The target is a nucleotide-binding protein from Thermococcaceae: MKAIFNTSPLISLGKLGYLDKIFGIFSDVIIPKAVYEEVMVKNDEVSKKIRELVKTGKIKVLEVNAENIPGLHRGEIEAIVLAKINNCWVVLDDLKARKVARGENVKVIGTLGILRLLKDLGLVEFEPKELFKELTKVGFRIKKELFFEILGEQS

The starting nanobody, numbered sequentially rather than by an antibody scheme, is: EVQLVESGGGVVQPGGSLRLSCAASGFTVEDYVMSWVRQAPGKGPEWVSSIFSNGDIIVYADSVKGRFTISRDNSKNTLYLQMNSLRPEDTALYYCARDKEGGFYGIFDYSSQGTLVTVSS

Modelled complex:
């Protein structure tokens, strides 16, 4: 499964310590140059991890020339366009960006969907209540009801 | 409009096999994440398996892994669940479900009514 990642999912998964686990879902991980540059500005542990994954070829950085779309950040625009060109998934959290991707017939999944998929594949284990607290701490914003609907007590 | 109609349930002995079908209309199954869910008597719903829109990712609940196989036939717009090595604890109402759009994996907007599978000697 090939996917193009925006900044938010990378940062959130990186801060949770799950970034290496995404290779159990995705055989090909691509990030737009705009996303790579945005991540590198933080110069933190997640930035270092992303740099290592790019250096070893596990994450590919691609450039794309794309017109601006009102209300979307540059990384989101480039991620959607690259996903359309490559006929693959885009990983986005912003609701407006997801809507644009769906309007372009691009398959979309978010950070919560990836977290559930990692759990369902047995690649990670977590208590939903503790994960909600951790996600809130790292700045990921989600309504509590939606979080537990996706990641709650589902057997 | 959107409809999901399942079939293939019945009574089978432990160790036996059944194949469930879920015929879809009003949408293309290959464009959605599709799932099987079961509900045992007196219990809440239990997710069984999902197949992603391109078929590259298939996931199973631990309780059925290695025994059940989810698949689809895009030419017939139909989802399948092959159930092998059936156990008494697999006895449940089985239904298929479509994931809601927007990439929220595991939230359903439509489901079938269900077909009963009974595993007993």
């Amino acid at each position: 499964m090939k996917a193009i990642f925006n900044t938010s999912p990378l940062i959130s998964l990186g801060k949770l310590g799950y970034l290496d686990k995404i290779f159990g879902i995705f055989s090909d991980v691509i990030i737009p140059k705009a996303v790579y540059e945005e991540v590198m500005v933080k110069n933190d542990e997640v930035s270092k991890k992303i740099r290592e994954l790019v250096k070893t070829g596990k994450i590919k950085v691609l450039e794309v020339n794309a017109e601006n779309i009102p209300g979307l950040h540059r990384g989101e625009i480039e991620a959607i366009v690259l996903a359309k060109i490559n006929n693959c998934w885009v990983v986005l959290d912003d609701l407006k960006a997801r809507k644009v991707a769906r309007g372009e017939n691009v398959k979309v999944i978010g950070t919560l969907g990836i977290l559930r998929l990692l759990k369902d594949l047995g690649l990670v284990e977590f208590e939903p209540k503790e994960l909600f607290k951790e996600l809130t701490k790292v700045g990921f914003r989600i309504k509590k009801e939606l979080f537990f609907e996706i990641l709650g007590e589902q057997s | 409009e959107v409809q999901l109609v399942e079939s293939g349930g019945g009574v089978v002995q432990p160790g036996g096999s059944l194949r469930l079908s879920c015929a879809a209309s009003g949408f293309t199954v290959e464009d959605y994440v599709m799932s099987w869910v079961r509900q045992a008597p007196g219990k809440g719903p239990e997710w069984v398996s999902s197949i992603f829109s391109n078929g590259d990712i298939i996931v199973y609940a631990d309780s059925v892994k290695g025994r059940f196989t989810i698949s689809r036939d895009n030419s017939k717009n139909t989802l399948y669940l092959q159930m092998n090595s059936l156990r008494p604890e697999d006895t449940a109402l089985y239904y298929c479900a479509r994931d809601k759009e927007g990439g929220f994996y595991g939230i359903f907007d439509y489901s079938s009514q269900g077909t009963l599978v009974t595993v007993s000697s």

All structures and binding effects here are model predictions, and experiments might show something different.

The first candidate carries two mutations in the binder's CDR3 loop, G to D at position 102 and G to L at position 103, and it ranks worse than the start. The backbone of G102 hydrogen-bonds to target R98, whereas D102 only grazes that residue. G103 lies lightly against target R98, V108, I109 and G110, and L103 stays near R98 alone. Glycine allows close approaches and unusual backbone angles, which this loop may need, but the effects of the two mutations cannot be separated. The start remains the working design.

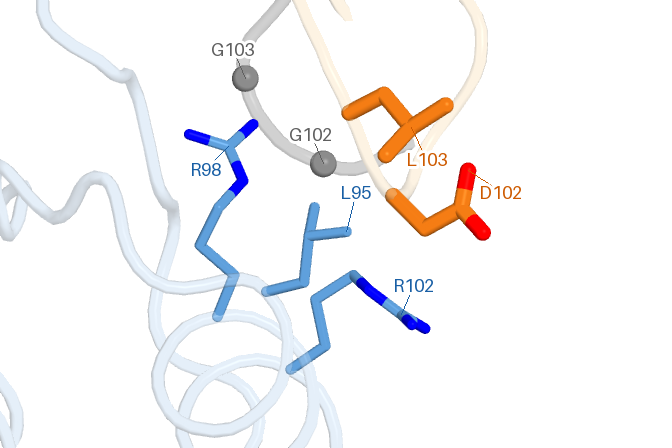
G to D at position 102 and G to L at position 103 near target L95, R98 and R102, with the old binder laid onto the new pose, old side chains gray, new ones orange and target residues blue. In every panel, a dashed line is a polar contact in that particular model; the discussion ignores those that don't recur across predictions.

Changing E to D at position 101, also in CDR3, leaves predicted binding about the same. E101 forms a salt bridge with R102 on a target helix, and the shorter D101 keeps it while packing against the arginine. Either acid seems able to supply the charge here. The working design retains E101.

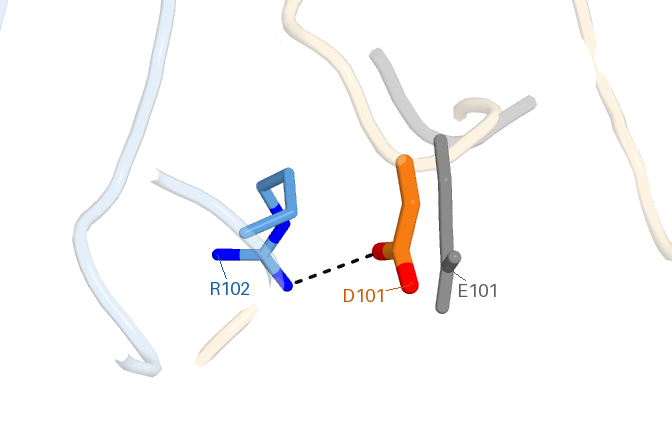
E to D at position 101, beside target R102.

With V to L at position 59, just past CDR2, predicted binding is far weaker. V59 rests against D120 and L121 on a target helix, but the leucine candidate cannot be placed reliably on the target, so its contacts are unknown. Leucine is longer and branches farther from the backbone, and it may not fit where valine does.

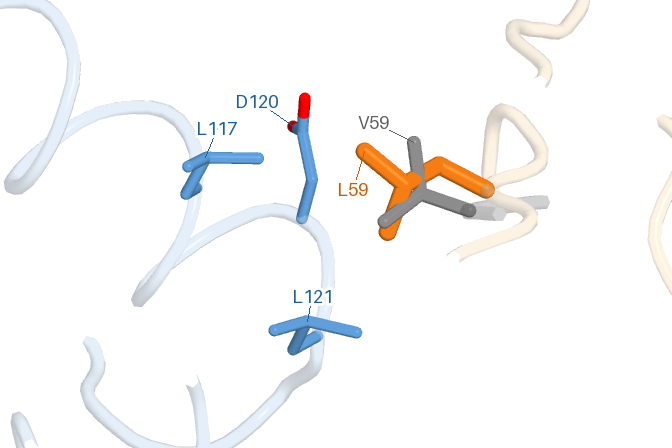
V to L at position 59, with target L117, D120 and L121.

The next candidate pairs V to L at position 59 with I to R at position 107, and it ranks far worse. In the working design, V59 meets target D120 and L121, while I107 in CDR3 packs against target E149 and I150. No dependable complex emerges for the candidate. Since L59 alone causes a large drop, this says little about arginine, even with an acidic partner nearby.

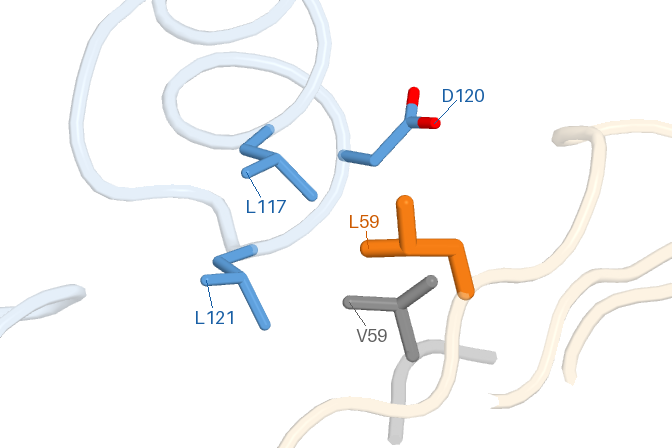
Position 59 of the double mutant, changed from V to L, near target L117, D120 and L121.

Mutating F to V at position 104 is predicted to diminish binding. The ring of F104 reaches from CDR3 across target L95, R98, L146 and I150, all in helices. Valine retains only I150. It is still hydrophobic, but apparently too short to span this patch, and F104 stays.

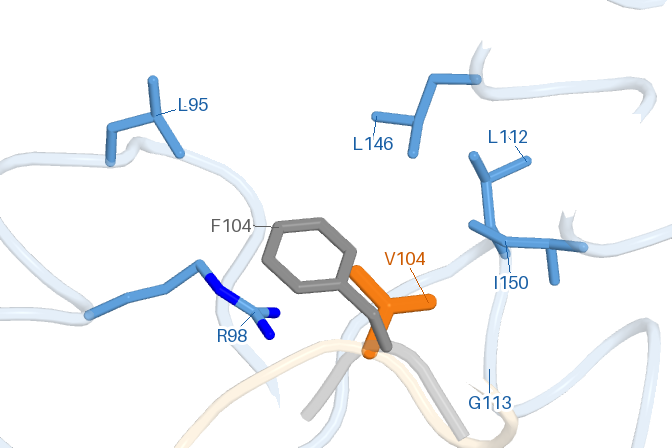
F to V at position 104, among target L95, R98, L146 and I150.

Together, S to W at position 53 and G to Y at position 106 are predicted to boost binding. In CDR2, S53 contacts only target K107, while the broad indole of W53 also covers target W89 and V108. In CDR3, G106 merely brushes target R116, and Y106 packs against both R116 and I150. Elsewhere, binder I57 gains target W89 and binder I107 gains target L146. More buried surface is a plausible explanation, though this comparison cannot assign it to either mutation. Both enter the working design.

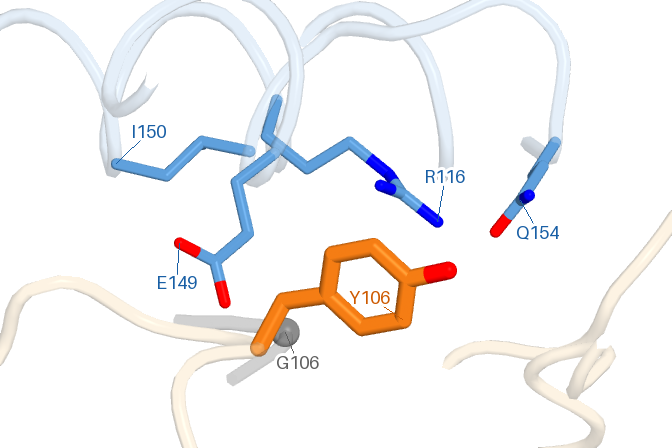
G to Y at position 106, with target R116, E149, I150 and Q154.

A candidate with V to S at position 59 and I to W at position 107 underperforms badly in silico. V59 normally sits on target D120 and L121, and I107 now lies against target L146, E149 and I150. The mutant's placement is too uncertain to read. Serine gives up nonpolar surface and tryptophan adds considerable bulk, so either could be responsible. Neither is kept.

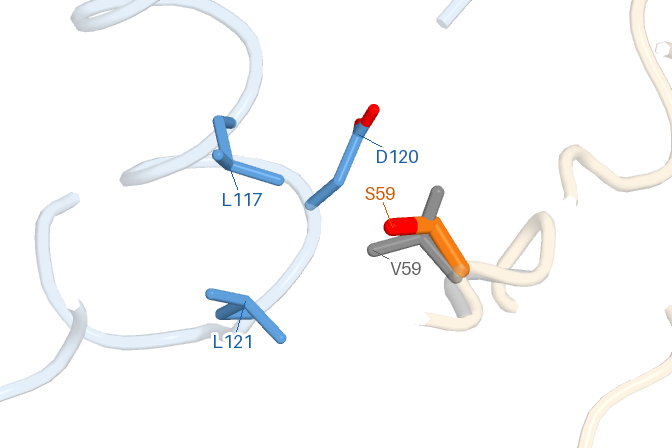
V to S at position 59, overlaid on the earlier design's pose near target L117, D120 and L121.

Switching E to W at position 101 is expected to hurt greatly. E101 pairs with target R102, and with tryptophan there is no trustworthy bound arrangement. Given that aspartate is tolerated in the starting design, the likely problem is the missing negative charge, the large ring, or both.

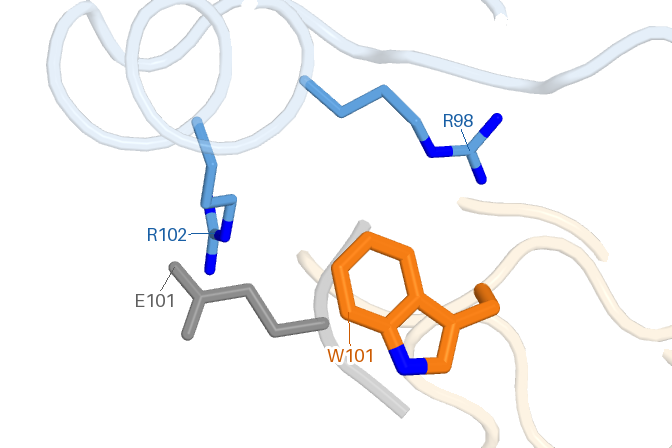
E to W at position 101, superimposed on the earlier design's pose with target R98 and R102.

When F to T at position 52 accompanies E to Y at position 101, the candidate ranks far worse. F52 in CDR2 packs against target W89 and L117, and E101 supplies the salt bridge to target R102. The prediction does not settle on a position for the mutant. Threonine offers much less hydrophobic surface and tyrosine lacks the charge, so both mutations are suspects.

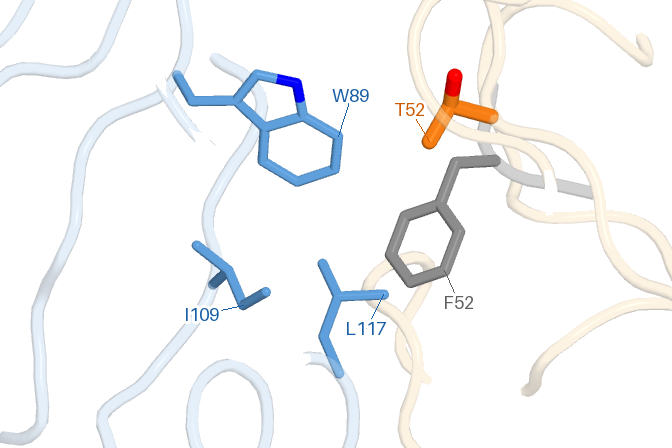
F to T at position 52, alongside target W89, I109 and L117.

On its own, W to V at position 53 makes predicted binding much weaker. Valine still reaches target W89 and K107 but loses V108. The contacts of binder I57 with target W89 and of binder I107 with target L146 also disappear. This suggests that the large ring both covers its own patch and helps seat the rest of the binder. W53 remains in the working design.

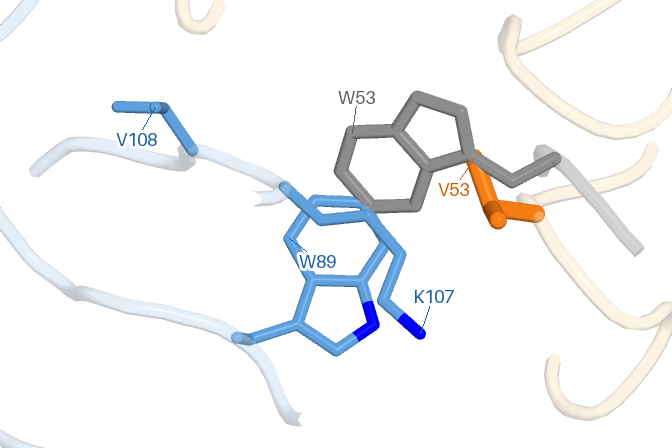
W to V at position 53, with target W89, K107 and V108.

Next comes I to L at position 107, which ranks far worse. Isoleucine fits against target L146, E149 and I150, whereas the leucine candidate yields no reliable structure of the complex. The two side chains have the same size and differ in branching, so shape may matter here, although there are no new contacts to confirm it.

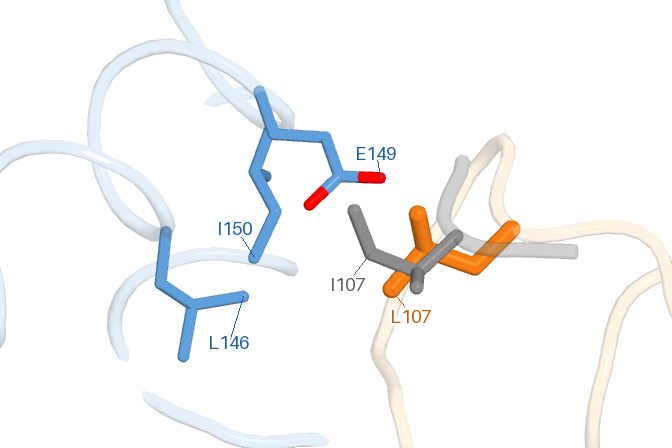
I to L at position 107, next to target L146, E149 and I150.

Combining F to W at position 52 with W to D at position 53 is predicted to diminish binding sharply. W52 keeps target W89 and L117 and adds M1 and I109. D53 trades the packing on target W89, K107 and V108 for a salt bridge to K107. Meanwhile, binder Y105 loses its hydrogen bond to target D120, and binder I57 and I107 lose target W89 and L146, respectively. The local gains apparently fail to offset losses across the interface.

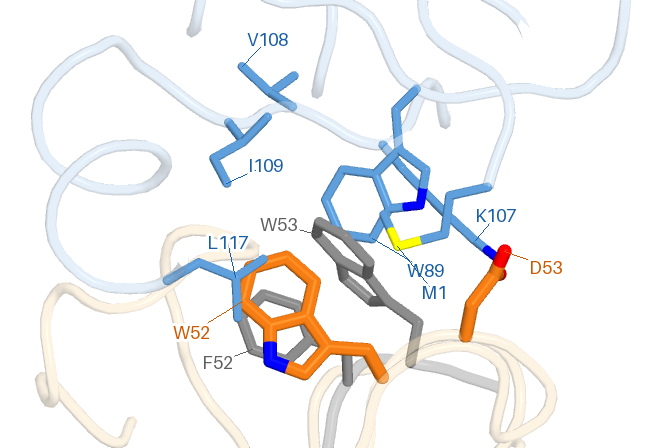
F to W at position 52 and W to D at position 53, amid target M1, W89, K107, V108, I109 and L117.

Another candidate joins W to D at position 53 with F to Y at position 104, and it underperforms the working design in silico. Here D53 forms a salt bridge with target K107 and both packs against and hydrogen-bonds to target W89, but it misses V108. Y104 keeps target R98 and I150 and loses L95, perhaps because a hydroxyl suits that nonpolar spot poorly. Other binder residues shift too: V33 gains target W89, F52 gains target M1, I57 moves from target W89 and L117 to L121, and I107 loses target L146. Neither mutation can be blamed alone, and neither is carried forward.

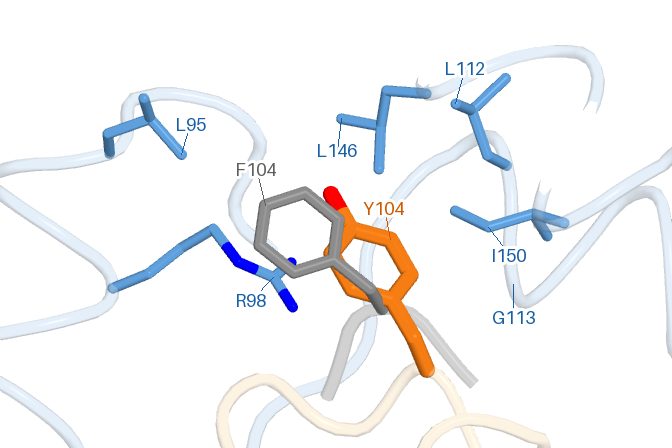
F to Y at position 104, surrounded by target L95, R98, L146 and I150.

Predicted binding is far weaker after Y to W at position 32 and G to P at position 103. Y32 in CDR1 only skims target R102, while the backbone of G103 hydrogen-bonds to target R98 in the working design. Where this mutant would sit is unclear. Proline restricts the backbone and has no amide hydrogen, so it could distort CDR3, but a contribution from W32 cannot be excluded.

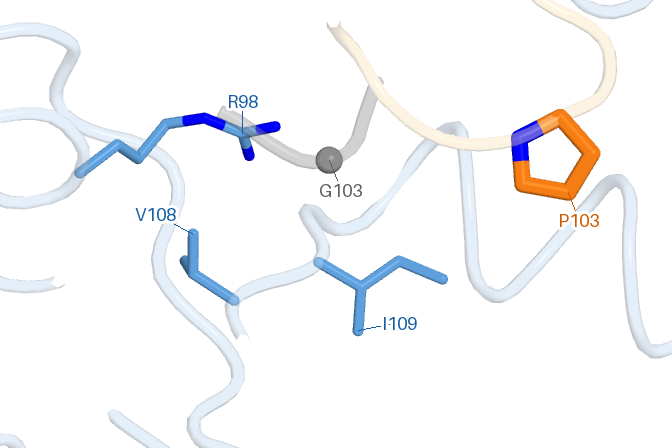
G to P at position 103, laid onto the earlier design's pose by target R98, V108 and I109.

The mutation E to S at position 30, in CDR1, is expected to help. Neither residue makes a lasting contact with the target, so the contacts do not explain the gain. An indirect effect on loop shape or overall charge is possible. S30 joins W53 and Y106 in the working design.

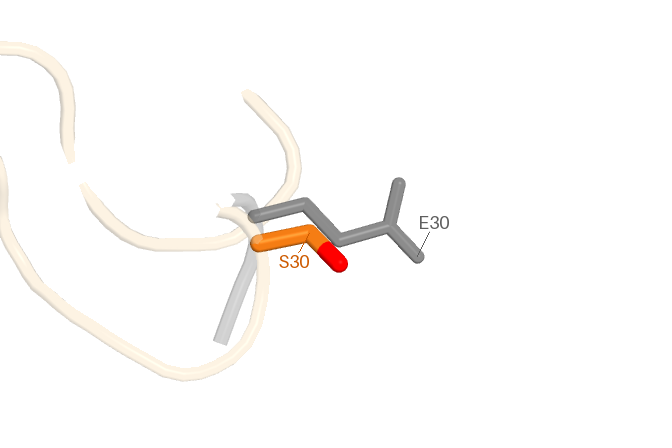
E to S at position 30, with no target residue close enough to be drawn.

With E to D at position 101 and I to K at position 107, the candidate ranks far worse. D101 still touches target R102 but no longer forms the salt bridge. The new lysine pairs with target E149, giving up the isoleucine's packing on target L146 and I150, and binder F104 loses target L95. An exposed ion pair may be poor compensation for hydrophobic packing, though the loss at position 101 could also contribute.

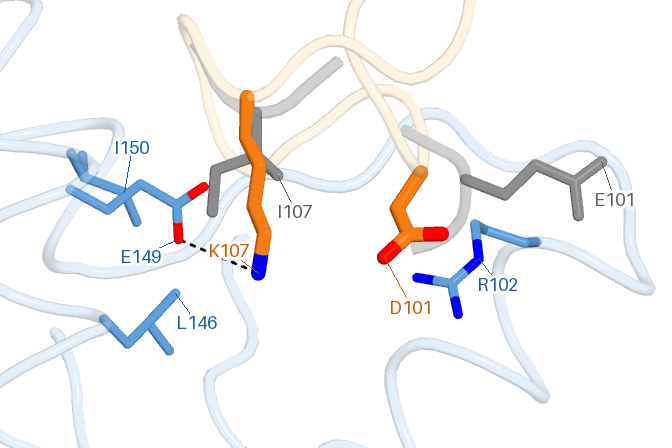
E to D at position 101 and I to K at position 107, with target R102, L146, E149 and I150.

Introducing V to F at position 29 along with E to D at position 101 is expected to hurt considerably. Position 29 in CDR1 has no persistent target contact before or after, and D101 preserves both the packing and the salt bridge with target R102. Binder F52 gains target I109, while binder D56 loses target W89 and binder F104 loses target L95. The earlier neutral result for D101 casts suspicion on F29, whose bulk might reshape the loops from within. That result comes from a different background, however, so the inference is tentative.

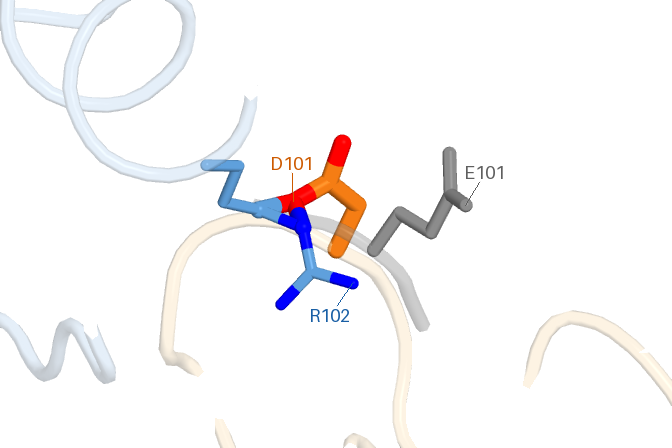
Position 101 of this double mutant, changed from E to D, beside target R102.

A candidate with Y to G at position 106 outperforms the working design in silico. Y106 packs against target R116 and Q154 and hydrogen-bonds to Q154, whereas glycine has only glancing contact with target R116 and E149. The contacts alone do not account for the improvement, and glycine may simply let CDR3 adopt a less strained shape. Taken with the drop for V53, this suggests that W53 drives the earlier gain from the paired mutations at positions 53 and 106. G106 is kept.

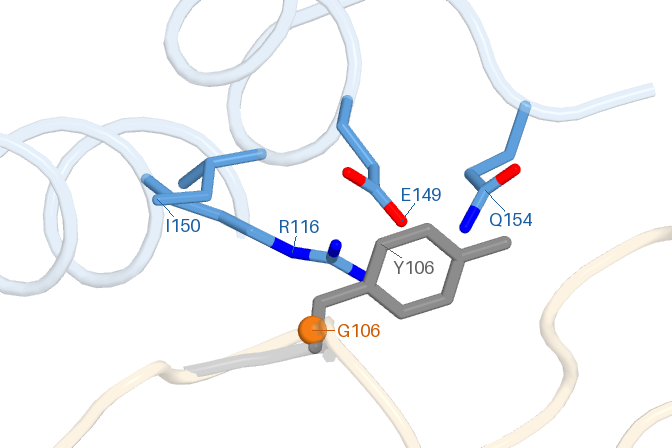
Y to G at position 106, near target R116, E149, I150 and Q154.

This candidate is the best overall. It differs from the start by E to S at position 30 and S to W at position 53, ranks far better, and has a confidently predicted interface.

Its sequence is: EVQLVESGGGVVQPGGSLRLSCAASGFTVSDYVMSWVRQAPGKGPEWVSSIFWNGDIIVYADSVKGRFTISRDNSKNTLYLQMNSLRPEDTALYYCARDKEGGFYGIFDYSSQGTLVTVSS

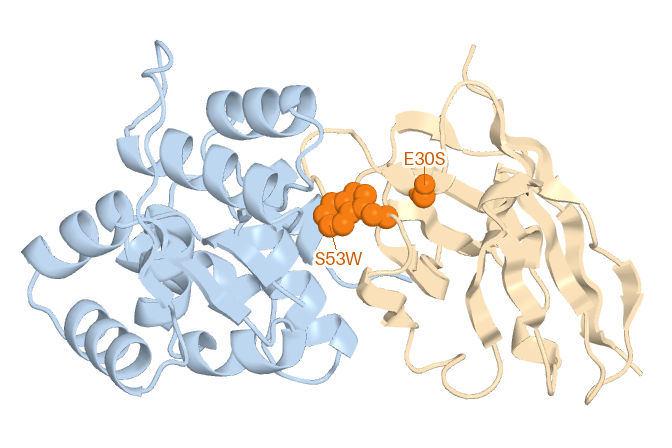
The whole final complex, with the target pale blue, the binder pale orange and the side chains that differ from the start as orange spheres.

Against this target, the predictions favor aromatic and hydrophobic packing from CDR2 and CDR3, supported by polar contacts. Around CDR2, they favor a large ring at position 53, with tryptophan covering target W89, K107 and V108. Beside it, F52 and I57 lie on target W89 and L117, and D56 hydrogen-bonds to target W89 and pairs with target K107. Compact V59 suits target D120 and L121, with framework W47 also meeting D120.

In CDR3, the predictions favor an acid at position 101 facing target R102, and glycines at 102 and 103 whose backbones hydrogen-bond to target R98. Phenylalanine at 104 spans target L95, R98 and L146, Y105 lies along target G113, R116 and L117 while hydrogen-bonding to D120, and isoleucine at 107 fits against target E149 and I150. Binder W47, D56, I57 and Y105 are never varied, so their roles rest on modelled contacts alone. Serine at 30 and glycine at 106 are preferred despite making little or no contact.

The predictions argue against shrinking the rings at 53 and 104, putting an aromatic residue at 101, or replacing the glycine pair at 102 and 103. Even leucine, a seemingly conservative choice, is strongly disfavored at 59 and 107. Candidates that exchange hydrophobic packing for a new salt bridge also rank worse, although each carries a second mutation.